# Shaping a minibinder against a Streptomyces winged helix protein

The starting design was a helical minibinder of 63 residues, lying against a winged helix DNA-binding domain-containing protein from Streptomyces.

Target: MARLTEYDERQAAGRLRVAITAFRWAVHAGIVPRADASKWTWSRAAVEAMDRDAVAAGLPGDPLSGRQAADRIAEALGTPNVPGEPTVVTAFVVRRFMAAGLLTELSGNPDGSLVHPSQVAEVCTRADLAELVAANAPLGPDQAAARLGVRRTDWDHMVRLGWVTPAEWREVQFGTSRAGAVDVPLYRAAEVDALPAAHPEVDWSALRAVGKGRRSPLAMLGR

Starting design: MTPDERFVREMKLAIEYQIEQEDWDEDDVVEFLDTFELAFGGKFYRELYDFGMEFLRRWRARR

The binder's first helix rested on the target loop from Gln173 to Thr176. Its second helix crossed the middle of the site, meeting target Arg67, Phe92, Arg170 and Val172, and its third reached Arg67 and Pro83. Throughout, residues numbered up to 63 are the binder's, and higher numbers are the target's.

All structures and outcomes here were computed rather than measured, and real binding may differ.

## A39G and Y45V

The first candidate combined A39G and Y45V, and predicted binding was stronger. Ala39 had rested against target Val184, which glycine only grazed. Tyr45 had hydrogen-bonded to target Arg67, whereas valine brushed the loop from Gly84 to Pro86. Binder Asp27 meanwhile left Ser113 for Ser65 and Arg67. Smaller side chains may have let the binder settle differently, though neither change could be credited alone. This became the running best.

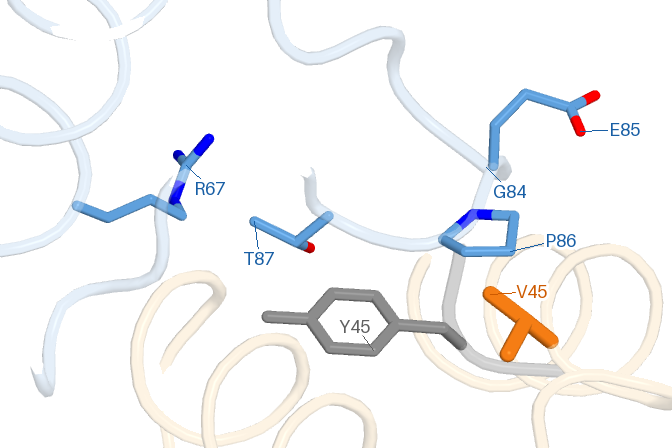
Y45V near target Arg67 and Gly84 to Thr87, with the old side chain gray, the new one orange and target residues blue. Dashes in these pictures mark polar contacts in a single prediction; the description keeps to bonds found in a majority of the models.

## T35V and G39I

With T35V and G39I, predicted affinity decreased sharply. Val35 kept threonine's contacts with target Val172 and Val184 but traded Arg170 for Phe92. Ile39 pressed on Val184, and binder Phe7, Leu13 and Leu38 each lost a contact. A branched side chain in place of glycine may have wedged the second helix against the target strand.

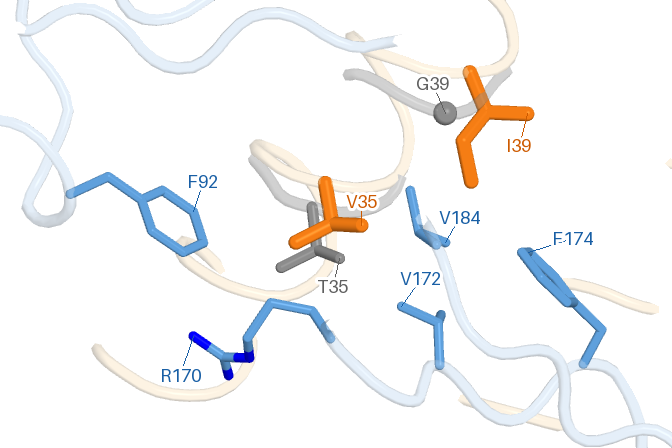
T35V and G39I beside target Phe92, Arg170, Val172 and Val184.

## E10S and M11W

Pairing E10S with M11W in the first helix was expected to hurt. Glu10 had shared a backbone hydrogen bond with target Gly175, while serine made no lasting contact. Trp11 reached Val172 as well as methionine's partner, Phe174, but binder Phe7, Leu13 and Gln18 lost contacts along that loop. The larger ring's extra reach apparently did not make up for a looser helix.

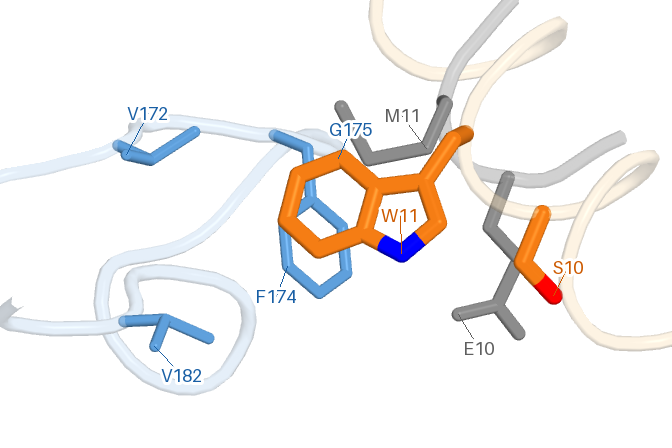
M11W and E10S with target Val172, Phe174, Gly175 and Val182.

## D27N and G39A

The next candidate, D27N with G39A, was computed to be strongly unfavorable. Asp27 had hydrogen-bonded to target Ser65 and formed a salt bridge with Arg67; asparagine, similar in shape but uncharged, held neither. Ala39 again leaned on Val184. The lost charge was a plausible cause, although the restored methyl group may have contributed.

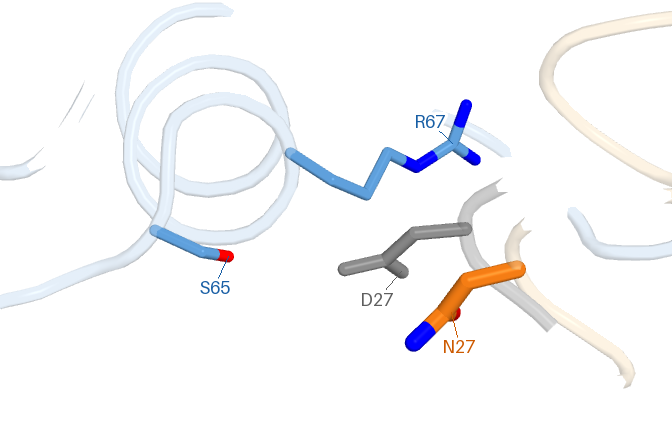
D27N next to target Ser65 and Arg67.

## D27T and D34N

Predicted binding was far weaker with D27T and D34N. The binder could not be placed reliably, so its new contacts were unknown. In the running best, Asp27 had engaged target Ser65 and Arg67, and Asp34 had met Thr87 and Thr90. Removing both negative charges probably suited this arginine-rich site poorly.

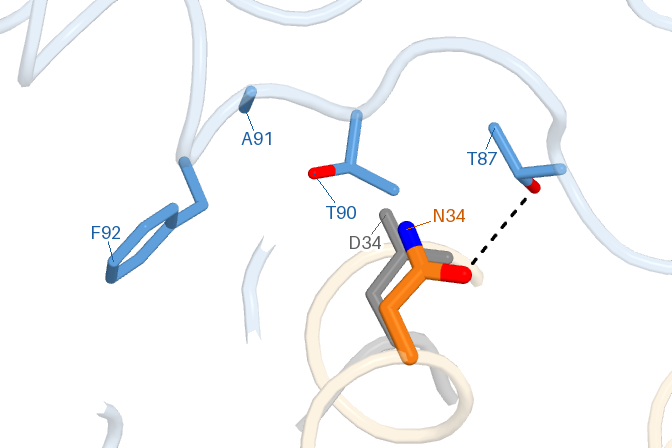
D34N among target Thr87, Thr90, Ala91 and Phe92.

## E10L and Q18M

E10L and Q18M together were predicted to be very damaging. Leu10 lacked glutamate's backbone bond to target Gly175. Met18 touched Gly175 but gave up glutamine's hydrogen bond to Gln173. Farther off, binder Asp27 lost its salt bridge with Arg67, while other second-helix residues gained contacts. The target loop seemed to prefer polar partners at one or both changed positions.

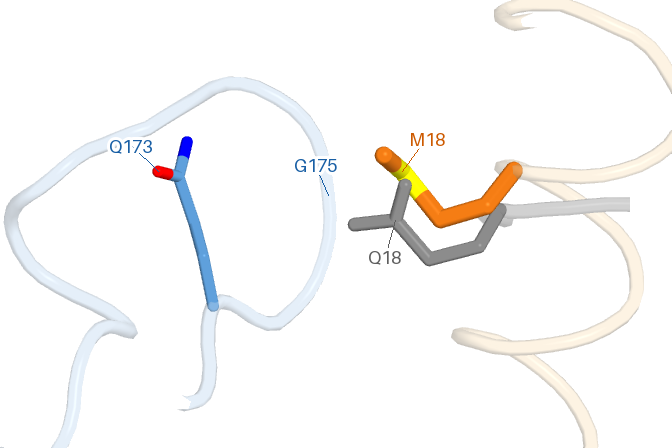
Q18M alongside target Gln173 and Gly175.

## V30A and E31D

Shortening two neighbors, through V30A and E31D, greatly decreased predicted affinity. Ala30 still touched target Arg67, as valine had. Glu31 had lain against Phe92 and paired with Arg95 and Arg170, but aspartate retained only Arg95. The binder's salt bridge to Arg67 also passed from Asp27 to Asp34. Reduced reach may have unsettled this charged patch, though the changes could not be judged separately.

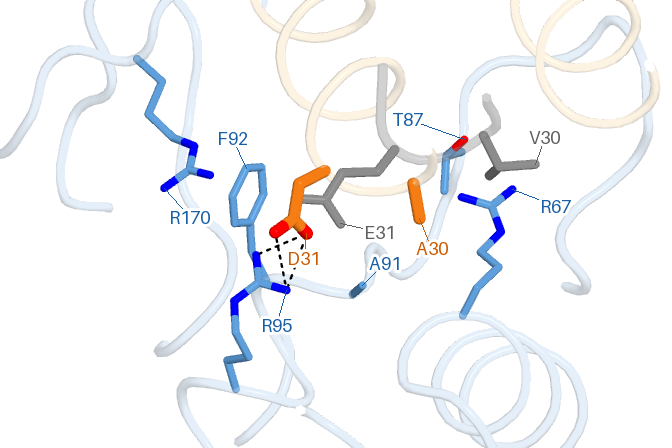
E31D and V30A with target Arg67, Phe92, Arg95 and Arg170.

## V30M and E31R

At the same positions, V30M and E31R were expected to hurt badly. No dependable bound arrangement emerged. Arginine put a positive charge where Glu31 had paired with target Arg95 and Arg170, making repulsion a likely explanation. Methionine may also have crowded the spot where Val30 had met Arg67.

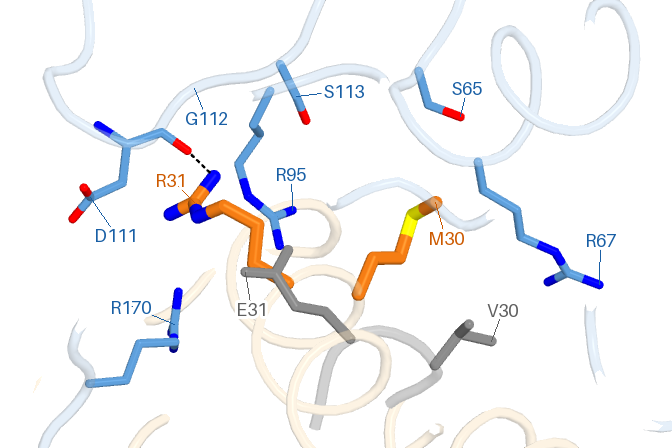
E31R and V30M near target Ser65, Arg67, Arg95 and Arg170.

## Q18N and V45F

With Q18N and V45F, predicted affinity increased. Asn18 preserved glutamine's hydrogen bond to target Gln173. Where Val45 had only skimmed Gly84, Glu85 and Pro86, phenylalanine lay against them, and binder Ala14 gained contact with Gln173. A flat ring suits the exposed backbone and proline of such a loop, which may explain the gain, although the shorter amide could also have helped. Both changes entered the running best.

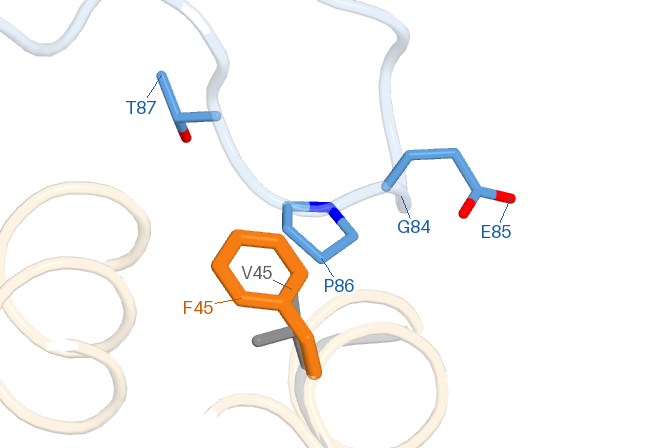
V45F at the target loop from Gly84 to Thr87.

## D34Y and L38M

The candidate carrying D34Y and L38M was computed to be highly unfavorable. Its position on the target was uncertain. Asp34 had hydrogen-bonded to target Thr87, and Leu38 had nestled among Phe92, Pro138 and Leu186. Tyrosine may have been too bulky for the first site, or flexible methionine a poorer fit for the second.

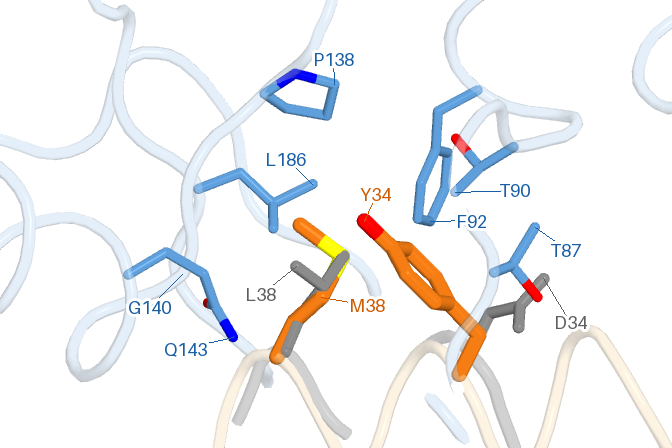
L38M and D34Y with target Thr87, Thr90, Phe92, Pro138 and Leu186.

## L38F and Y49K

L38F with Y49K made predicted binding much weaker. The complex was again too uncertain to read contacts from. Phenylalanine may have overfilled leucine's place beside target Phe92 and Leu186, while lysine removed the ring that Tyr49 had laid against Pro83 and Gly84.

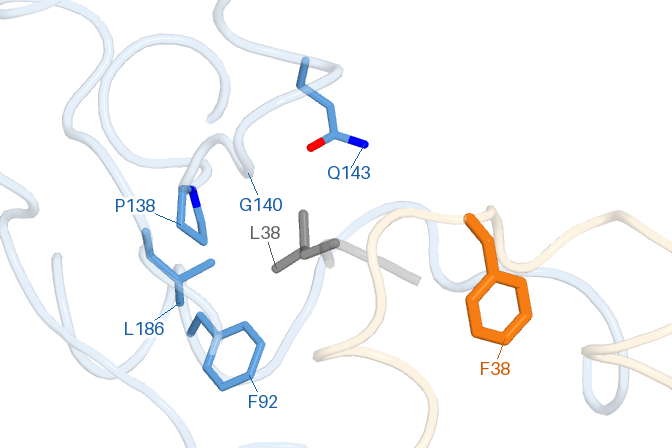
L38F, laid onto the earlier design's pose, near target Phe92, Pro138 and Leu186.

## L13E and T35V

L13E and T35V were predicted to be tolerated, leaving binding about level. Glu13 touched target Gly175 as leucine had, and Val35 kept threonine's partners while adding Phe92. Binder Glu10 lost a hydrogen bond to the Gly175 backbone. Valine, nearly threonine's shape, thus seemed acceptable, which cast suspicion on G39I in the earlier pairing. The running best stayed as it was.

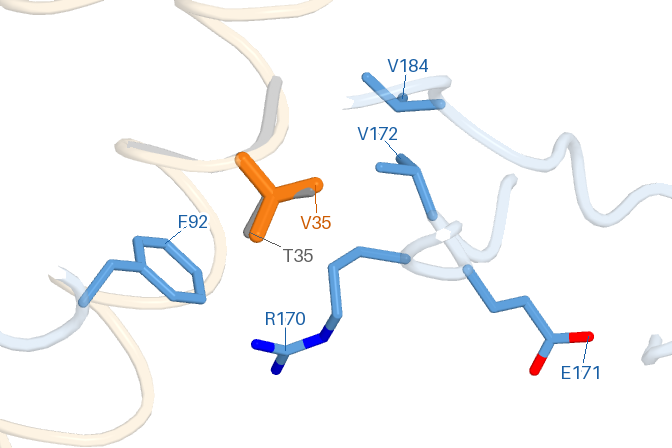
T35V amid target Phe92, Arg170, Val172 and Val184.

## D34N and F40I

Predicted affinity decreased steeply with D34N and F40I. Asn34 kept aspartate's hydrogen bond to target Thr87 and its contact with Thr90. Phe40 had covered Val172 and Phe174, but isoleucine found no stable partner, and binder Glu10, Leu13 and Ala14 lost loop contacts. The ring may have braced that region, yet both candidates containing D34N fared poorly, so the missing charge remained suspect too.

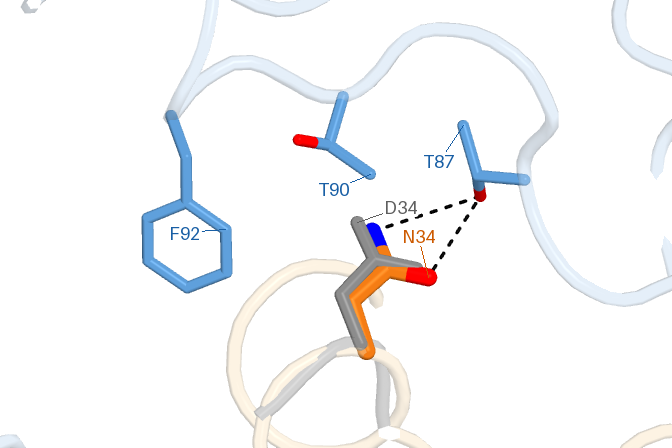
D34N beside target Thr87, Thr90 and Phe92.

## A14L and R46E

Together, A14L and R46E were predicted to be severely damaging. The binder had no trustworthy placement. Ala14 had sat close against target Gln173 and Phe174, perhaps leaving no room for leucine. Arg46 had formed a salt bridge with target Glu85, which glutamate would tend to repel. Either could have accounted for the loss.

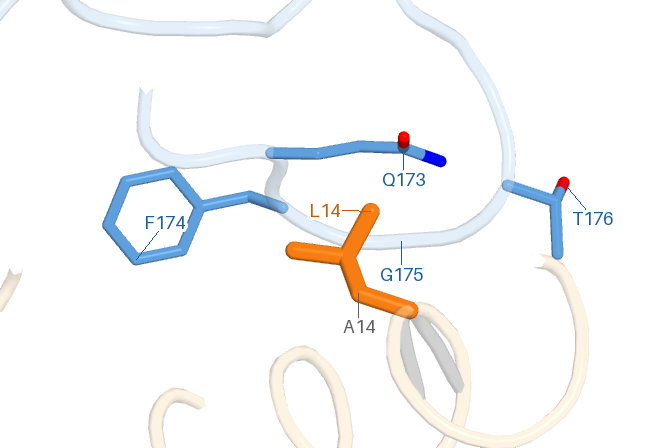
A14L, laid onto the earlier design's pose, by target Gln173 to Thr176.

## E10N and L38A

For E10N with L38A, predicted binding was weaker. Asn10 retained the backbone-to-backbone bond with target Gly175 but lost glutamate's additional bond there and its contact with Phe174. Ala38 kept Pro138 and gained a backbone bond to Gly140, yet fell short of leucine's other partners, Phe92 and Leu186. That hydrophobic patch was probably left underfilled.

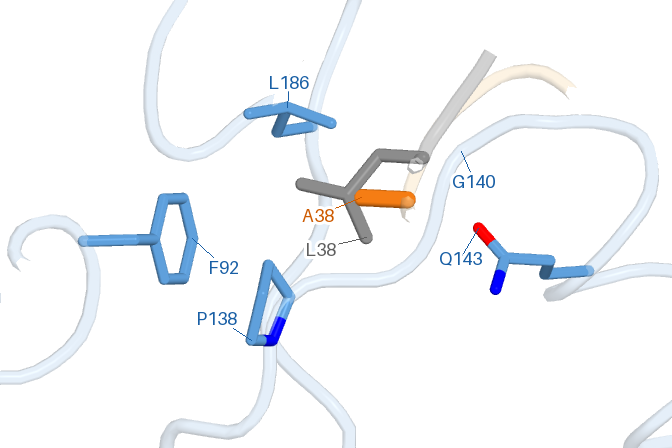
L38A with target Phe92, Pro138, Gly140 and Leu186.

## M11L and F36V

The combination of M11L and F36V was computed to be strongly favorable. Leu11 touched target Phe174 as methionine had, while position 36 switched from Phe174 to Val172. These modest contact differences did not explain so large a gain. Possibly the more compact side chains eased crowding around Phe174. Both were carried into the running best.

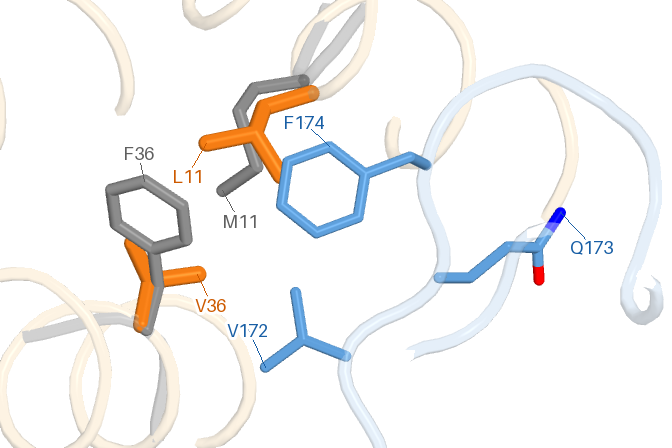
M11L and F36V next to target Val172, Gln173 and Phe174.

## E31D and F45Y

E31D with F45Y left predicted affinity essentially unchanged. Asp31 still touched target Phe92 but lost glutamate's salt bridges to Arg95 and Arg170. Tyr45 kept phenylalanine's loop contacts and added a hydrogen bond to Thr87. A loss and a gain may have cancelled, or each may have mattered little. Neither change was kept.

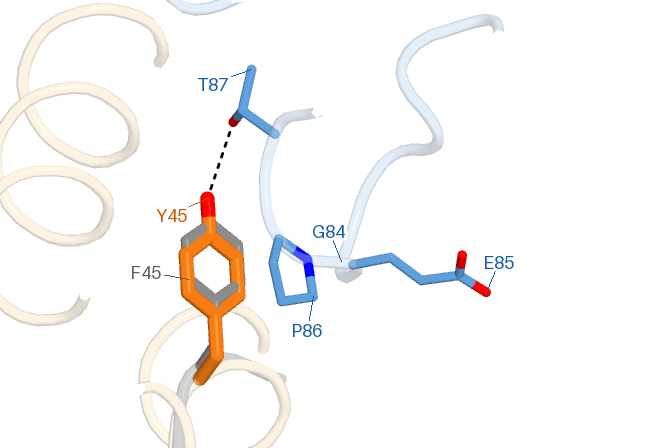
F45Y along target Gly84, Glu85, Pro86 and Thr87.

## The final design and what the target wanted

The best design overall carried M11L, Q18N, F36V, A39G and Y45F, the last by way of valine. Its predicted binding was far stronger than the start's, and its interface was modelled with confidence.

Final design: MTPDERFVRELKLAIEYNIEQEDWDEDDVVEFLDTVELGFGGKFFRELYDFGMEFLRRWRARR

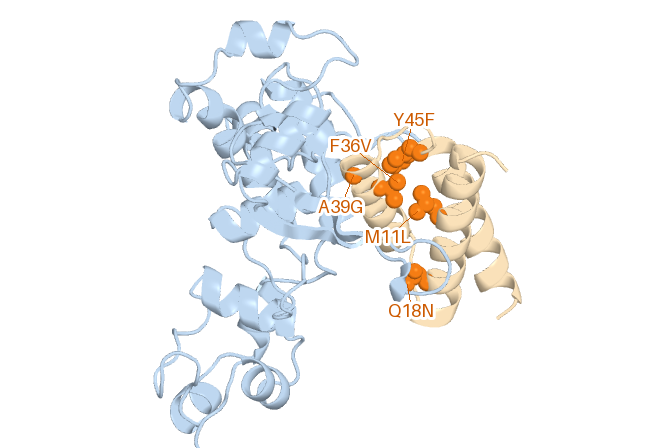
The final complex, with the target pale blue, the binder pale orange and side chains that differ from the start as orange spheres.

The predictions favored an acidic second helix: Asp27 facing target Ser65 and Arg67, Glu31 facing Arg95 and Arg170, and Asp34 beside Thr87. Aspartate at 31 was tolerated in one pairing only. Alongside these, they favored leucine at 38 against Phe92 and Leu186, threonine or valine at 35, and glycine at 39.

Around target Val172 and Phe174, the preferred set was Leu11, Ala14, Val36 and Phe40, with Glu10 and an amide at 18 hydrogen-bonding to the loop. On the third helix, aromatic rings at 45 and 49 suited the target stretch from Pro83 to Pro86.

The predictions argued against neutralizing Asp27 or Asp34, reversing the charge at 31 or 46, adding bulk at 14, 34 or 39, and replacing Leu38. Because every candidate carried paired changes, these preferences for single positions remained inferences.